User: A tryptophan sits on a strand in the binding site of this target, the iron-sulfur cluster assembly protein CyaY from Alphaproteobacteria.

The target sequence is: MDASAFEELAAKTLESLFEAIDDAIGDDADVDFDNGILTVELEDGRAYVVNKHAPNLQIWLSSPISGAAHFAFDEAIGAWLSTRGGETLMEVLNTEFSQIAGEQVSLS

The starting nanobody is: EVQLVESGGGLVQPGRSLTLSCAASGFTSDIGFMGWYRQAPGKQRELVAAIINENTKYADSVKGRFTISRDNAKNSIYLQMNSLRPEDTALYYCAATEEEDEDEYWGQGTQVTVSS

Predicted starting complex, target first:
């Protein structure tokens, strides 16, 4: 994937995540997306940060539950896959926001 | 061996200012995320401010009062804290993630106490 394709796909991914997270938990969290950085500030002060990291063609996650993770787009599966293997970005967020909301959350 | 060392904490009166420093060493690649977190007794650790690439983010509770900055030559970040309030009392941690390593690195923390 070249840098131009990465920028377009990452922006689309983060915009979609912003809308989905705001719809799912926006009444109970402060959801913001600006300058390629998605933040979710929970009522107890914990915060998620999801940002693009162009030098490595990655999306970076800072989770107050699972910590730091880096995701690269895997074209074969059509998803942002953890560079350590195993989980996709959507799987991590769906699991964690379901825990936070106390009900199943499916972000896409 | 990656190390983050915080300094600059102390006891200050409400309305005063304080500057925290975080010196980073042992990194072998560029640092893509550096930030300040804090944890008060009985509370969850919360993000205070971060530098993400060249952009800054702040918690709503500190916007307009705190400023994060970076000195790449010294491999250090700073947190300027103005108009301090008793609710800013906490243990303040520096954290970082480098581009080639996904582990979060944390300092030991520096105590800030805002009290008359």
């Amino acid at each position: 994937m070249d840098a131009s394709a990465f920028e377009e796909l990452a922006a689309k991914t983060l915009e979609s995540l912003f809308e989905a997270i705001d719809d799912a938990i926006g009444d109970d969290a402060d959801v913001d997306f600006d300058n390629g950085i998605l933040t979710v500030e929970l009522e107890d002060g914990r915060a998620y940060v999801v940002n693009k990291h162009a030098p490595n063609l990655q999306i970076w996650l800072s989770s107050p539950i699972s910590g730091a993770a880096h995701f690269a787009f895997d074209e074969a599966i059509g998803a942002w896959l953890s560079t350590r293997g195993g989980e996709t970005l959507m799987e991590v967020l769906n699991t964690e926001f379901s825990q936070i909301a106390g009900e199943q959350v499916s972000l896409s | 061996e990656v190390q983050l060392v915080e300094s600059g904490g102390g006891l200050v009166q409400p309305g005063r200012s304080l500057t925290l420093s975080c010196a980073a060493s042992g990194f072998t690649s560029d640092i893509g995320f550096m930030g300040w977190y804090r944890q008060a007794p009985g509370k969850q650790r919360e993000l205070v401010a971060a530098i993400i690439n060249e952009n800054t983010k702040y918690a709503d509770s500190v916007k307009g009062r705190f400023t994060i900055s970076r000195d790449n030559a010294k491999n250090s970040i700073y947190l300027q804290m103005n108009s301090l309030r008793p609710e800013d009392t906490a243990l303040y941690y520096c954290a970082a993630t480098e581009e080639e390593d996904e582990d979060e690195y944390w300092g030991q923390g520096t105590q800030v106490t805002v009290s008359s």

What surrounds that tryptophan?

Expert: The target's Trp60 belongs to a surface built mostly of strands, which also carry Ile37, His53 and His70, while a loop contributes Arg84. All structures and outcomes here are computed predictions rather than measurements. Residues are numbered sequentially, without an antibody scheme, and each mutant is compared with its parent, the best design so far.

User: What does Glu99Gln do in the binder's CDR3?

Expert: It is predicted to bind far worse. Glu99 hydrogen-bonds to the target's His53, lies against Trp60 and has a backbone hydrogen bond with Asn56, but the mutant cannot be placed reliably. Glutamine is similar in size, which suggests that the negative charge matters.

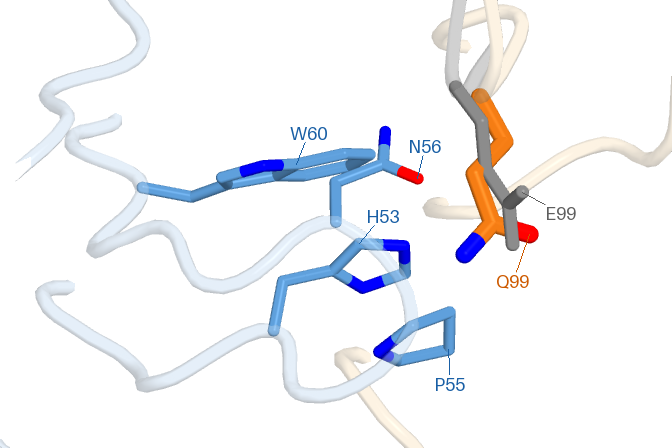
Glu99Gln overlaid on the parent's pose, with the old side chain gray, the new one orange, and target His53, Asn56 and Trp60 blue. These views use one predicted model apiece and draw its polar contacts as dashes; the text follows the consensus of the predictions, so the two can differ.

User: And Ile52Met with Glu102Gly?

Expert: The pair is predicted to be very harmful. In the parent, CDR2's Ile52 rests on target Ile37 and Asn51, while CDR3's Glu102 hydrogen-bonds to Thr83 and the His70 backbone and forms a salt bridge with Arg84. No dependable complex remains, and either change could be responsible.

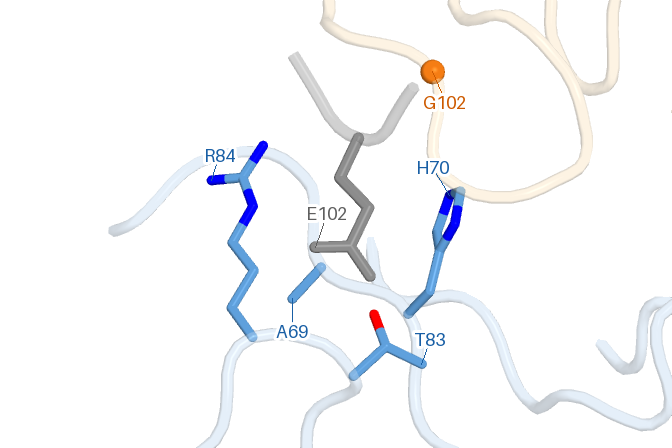
Glu102Gly overlaid near target His70, Thr83 and Arg84.

User: What about Glu102Phe alone?

Expert: This mutant is predicted to bind much worse, and its placement is uncertain. A bulky ring without hydrogen-bonding groups probably suits the target's polar Thr83 and Arg84 poorly.

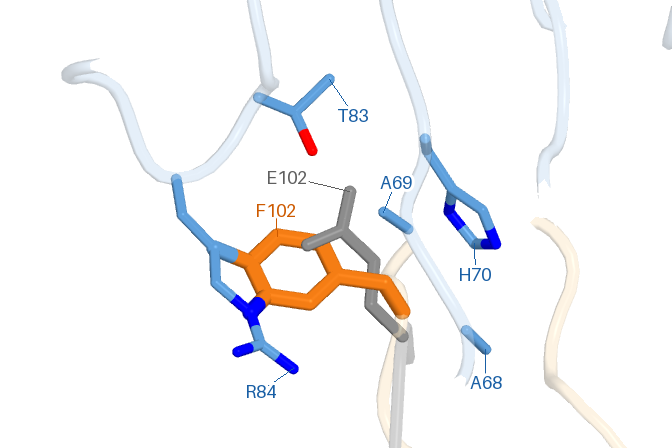
Glu102Phe beside target His70, Thr83 and Arg84.

User: How do Ile52Leu, Glu98Asp and Asp103Arg fare together?

Expert: They are predicted to be very harmful, leaving no clear binding mode. In CDR3, Glu98 only grazes target Trp60 and His70, whereas Asp103 pairs with Arg84. An arginine there might repel Arg84, though this mutant cannot separate the changes.

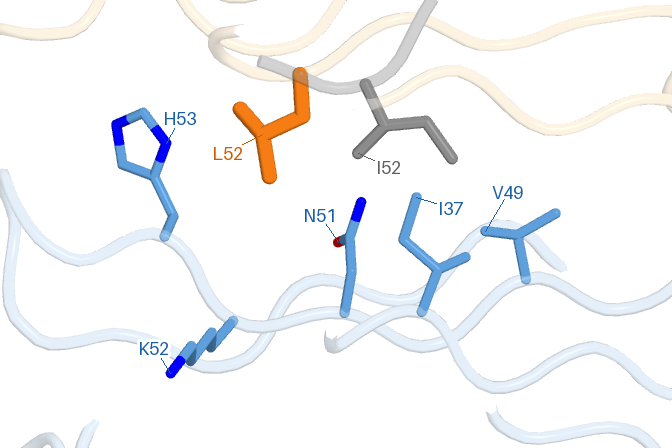
Ile52Leu beside target Ile37, Val49 and Asn51.

User: What happens with Gly32Leu and Phe33Arg in CDR1?

Expert: Predicted binding is far worse. Both original residues lie at the fringe of the target's Trp60, and the mutant has no trustworthy pose. Such light contacts explain little, although added bulk or charge could disturb the loop.

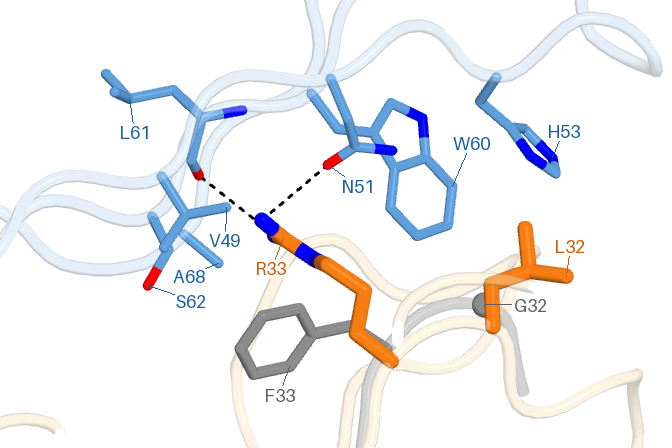
Gly32Leu and Phe33Arg near target Val49, His53 and Trp60.

User: And Gly32Thr with Asn55Tyr?

Expert: That mutant is predicted to bind much worse. CDR2's Asn55 sits against target Ile37 in the parent, and the new contacts are unresolved. Both changes add volume, so crowding is plausible at either place.

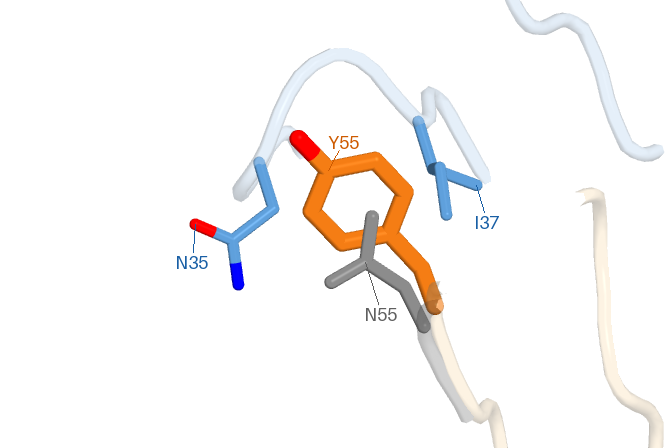
Asn55Tyr overlaid near target Asn35 and Ile37.

User: What about Glu98Asp with Asp101Gly?

Expert: Together they are predicted to be very harmful, with no reliable docking. Both CDR3 residues merely brush the target near His70, so direct contacts do not account for the loss.

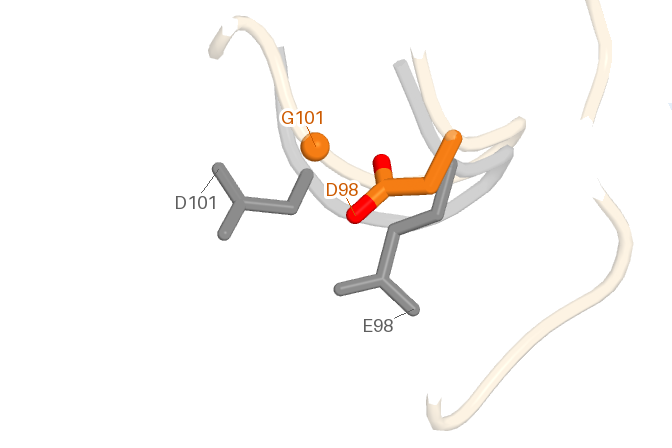
Glu98Asp and Asp101Gly, with no target residue close enough to draw.

User: How about Gly32Ile, Ile52Tyr and Glu104His?

Expert: This combination is predicted to bind far worse and finds no convincing position. It alters both Ile52's packing on target Ile37 and CDR3 Glu104's seat against Gly67 and Ala68, while enlarging residue 32. Any of these could contribute.

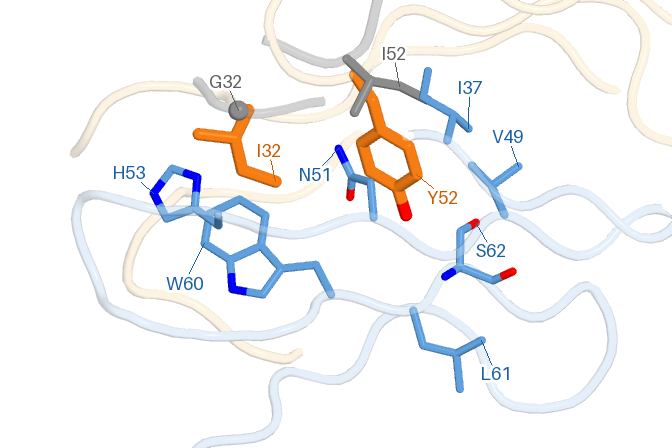
Ile52Tyr and Gly32Ile near target Ile37, Asn51, His53 and Trp60.

User: What does Ile52Leu do by itself?

Expert: It is predicted to be very harmful, and the pose becomes uncertain. Leucine keeps the size and hydrophobicity but branches farther from the backbone, so the fit against target Ile37 and Asn51 appears to depend on isoleucine's shape.

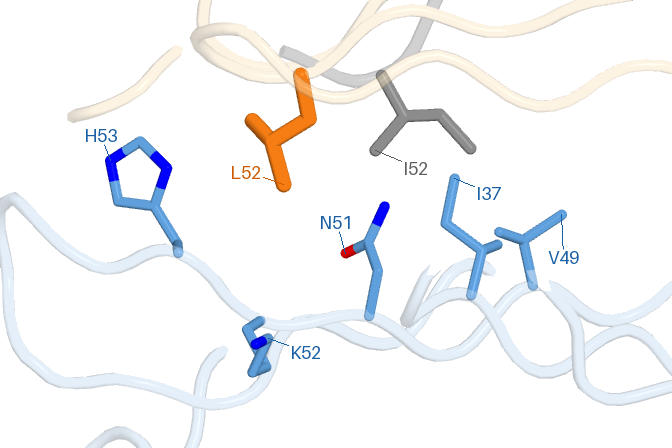
Ile52Leu among target Ile37, Val49 and Asn51.

User: And Asn53Leu with Thr97Val?

Expert: This mutant is predicted to bind far better and becomes the parent. In CDR2, Asn53's hydrogen bond to target His53 gives way to leucine packing on His53 and Pro55. In CDR3, Val97 keeps threonine's contact with target Trp60 and adds Ala68. Framework Gln44 also reaches target Asp44. Nonpolar side chains may cover these rings and the alanine better, though neither change earns the credit alone.

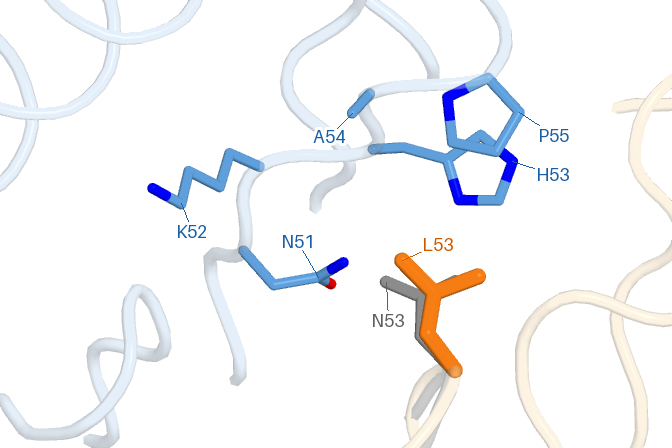
Asn53Leu beside target His53 and Pro55.

User: What follows from Val97Ser with Asp103Ser?

Expert: Much worse binding is predicted, without a credible complex. Serine offers less surface than valine to target Trp60 and Ala68, and it cannot replace Asp103's salt bridge with Arg84. Either loss might matter.

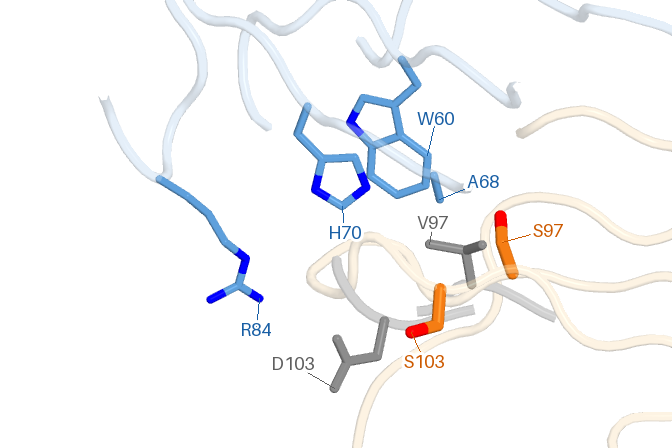
Val97Ser and Asp103Ser near target Trp60, Ala68 and Arg84.

User: And Gly32Ile with Glu99Ala?

Expert: These are predicted to be very harmful, leaving the placement in doubt. Alanine lacks the charge and the group that hydrogen-bonds to target His53. That fits the Glu99Gln result, but replacing Gly32 may also hurt.

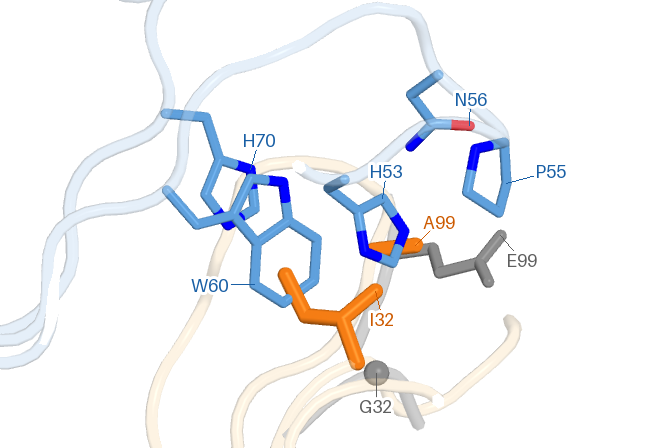
Glu99Ala and Gly32Ile overlaid near target His53, Asn56 and Trp60.

User: What about Phe33Ser with Glu104Ala?

Expert: The mutant is predicted to bind far worse. In this parent, Phe33 lies against target Val49 and Trp60, and Glu104 against Gly67 and Ala68. Smaller side chains presumably give up that packing, though no reliable pose shows it.

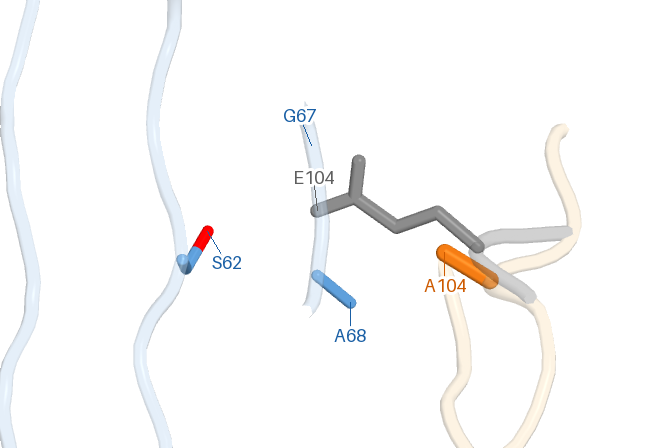
Glu104Ala overlaid near target Ser62, Gly67 and Ala68.

User: How does Asn55Ile do?

Expert: It is predicted to be very harmful, and its contacts cannot be assigned. Although Asn55 touches the target's hydrophobic Ile37, a small polar residue may suit this part of CDR2 better, which would also fit the tyrosine mutant.

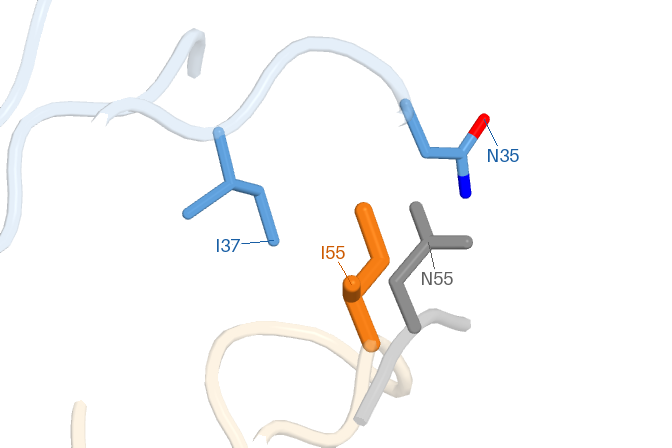
Asn55Ile beside target Asn35 and Ile37.

User: And Glu99Asp?

Expert: This change is predicted to be helpful and is carried forward. Aspartate keeps the contacts with target His53, Asn56 and Trp60, and the binder's Glu100 gains a hydrogen bond to Asn56. The same charge on a shorter side chain may let the loop settle more favorably.

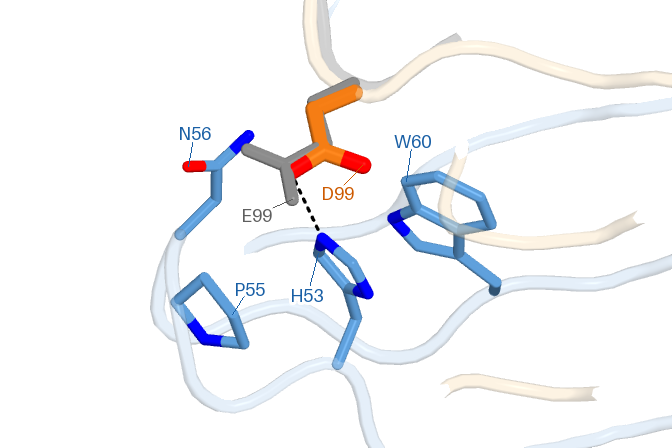
Glu99Asp beside target His53, Asn56 and Trp60.

User: What do Val97Gln, Glu98Ser and Glu102Gln do together?

Expert: The mutant is predicted to bind better, making it the new parent. Gln97 retains packing on target Trp60 and Ala68 and adds hydrogen bonds to Ser62 and His70. Ser98 stays peripheral, while Gln102 gives up glutamate's hydrogen bonds and salt bridge and only skims Arg84.

Elsewhere in the binder, Glu100 and Asp101 gain backbone hydrogen bonds with target Arg84, Asp103 reaches Ala68, and Asp99 loses hold of His53 and Asn56. The gain may come from this wider rearrangement as well as from Gln97.

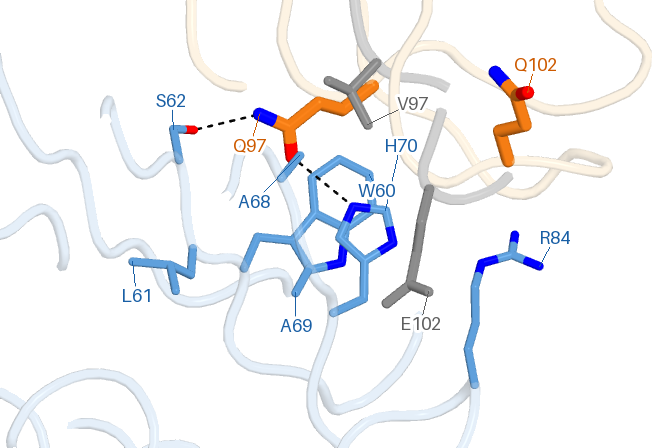
Val97Gln and Glu102Gln near target Trp60, Ser62, His70 and Arg84.

User: How about Gly32Phe with Asp103Ser?

Expert: They are predicted to be very harmful, with no well-defined complex. The parent's Asp103 nestles against target Ala68, Ala69 and His70 and pairs with Arg84. Removing its charge could be costly, as could a ring at position 32.

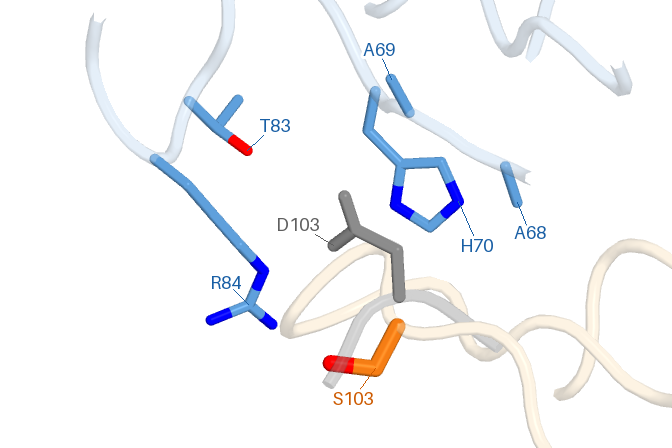
Asp103Ser overlaid near target Ala68, His70 and Arg84.

User: And Gln97Glu?

Expert: It is predicted to bind far worse, and the pose is unreliable. Glutamate loses the amide's ability to donate hydrogen bonds near target Ser62 and His70, and its charge is probably costly to bury against Trp60.

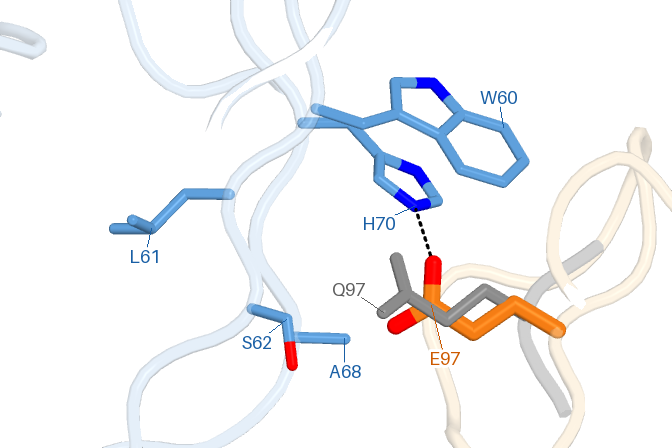
Gln97Glu beside target Trp60, Ser62 and His70.

User: What about Gly32His with Gln97Ile?

Expert: Predicted binding is much worse. Ile97 still touches target Trp60 and Ala68 but loses the hydrogen bonds to Ser62 and His70. The binder's Glu100 also loses its bond with Arg84, and Asp103 its packing on Ala68 and Ala69. New contacts from His32, Asp99 and Gln102 to target His53, Trp60 and His70, respectively, apparently do not compensate. Neither change is isolated here.

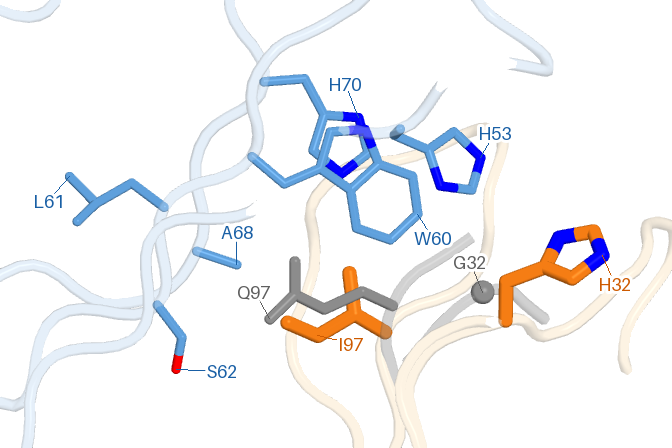
Gln97Ile and Gly32His near target His53, Trp60, Ser62 and His70.

User: Which design ranks highest overall?

Expert: The one carrying Asn53Leu, Thr97Gln, Glu98Ser, Glu99Asp and Glu102Gln. It is predicted to bind far better than the start, with a confidently modelled interface.

Its sequence is: EVQLVESGGGLVQPGRSLTLSCAASGFTSDIGFMGWYRQAPGKQRELVAAIILENTKYADSVKGRFTISRDNAKNSIYLQMNSLRPEDTALYYCAAQSDEDQDEYWGQGTQVTVSS

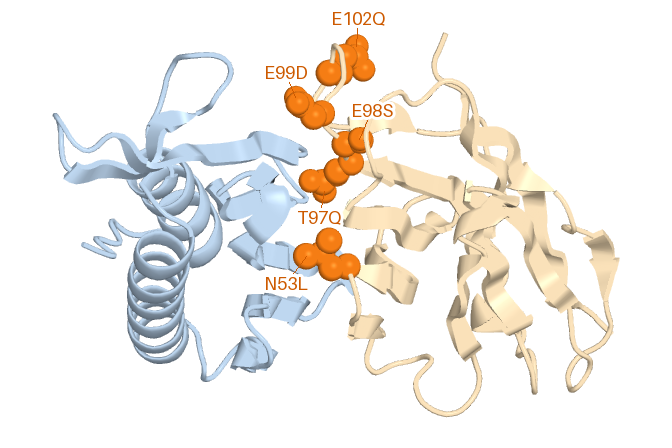
The final complex, with the target pale blue, the binder pale orange and side chains that differ from the start as orange spheres.

User: What does this target want from a binder?

Expert: The predictions favor covering target Trp60 with an aromatic Phe33 and an uncharged residue at 97, where glutamine also hydrogen-bonds to Ser62 and His70. In CDR2 they favor Ile52 and a small polar Asn55 against target Ile37, with a nonpolar Leu53 on Pro55. The binder's Lys57 pairs with target Asp32, though no mutant tests it. In CDR3 they favor an acid at 99, preferably aspartate, with Asp103 facing target Arg84 and Glu104 on Gly67 and Ala68. Support for positions 33, 53, 103 and 104 comes only from combined changes.

They disfavor leucine at 52, isoleucine at 55, a negative charge at 97, loss of charge at 99 and phenylalanine at 102. Keeping Gly32 also looks prudent, since every mutant that enlarges it is predicted to bind far worse, although always alongside other changes.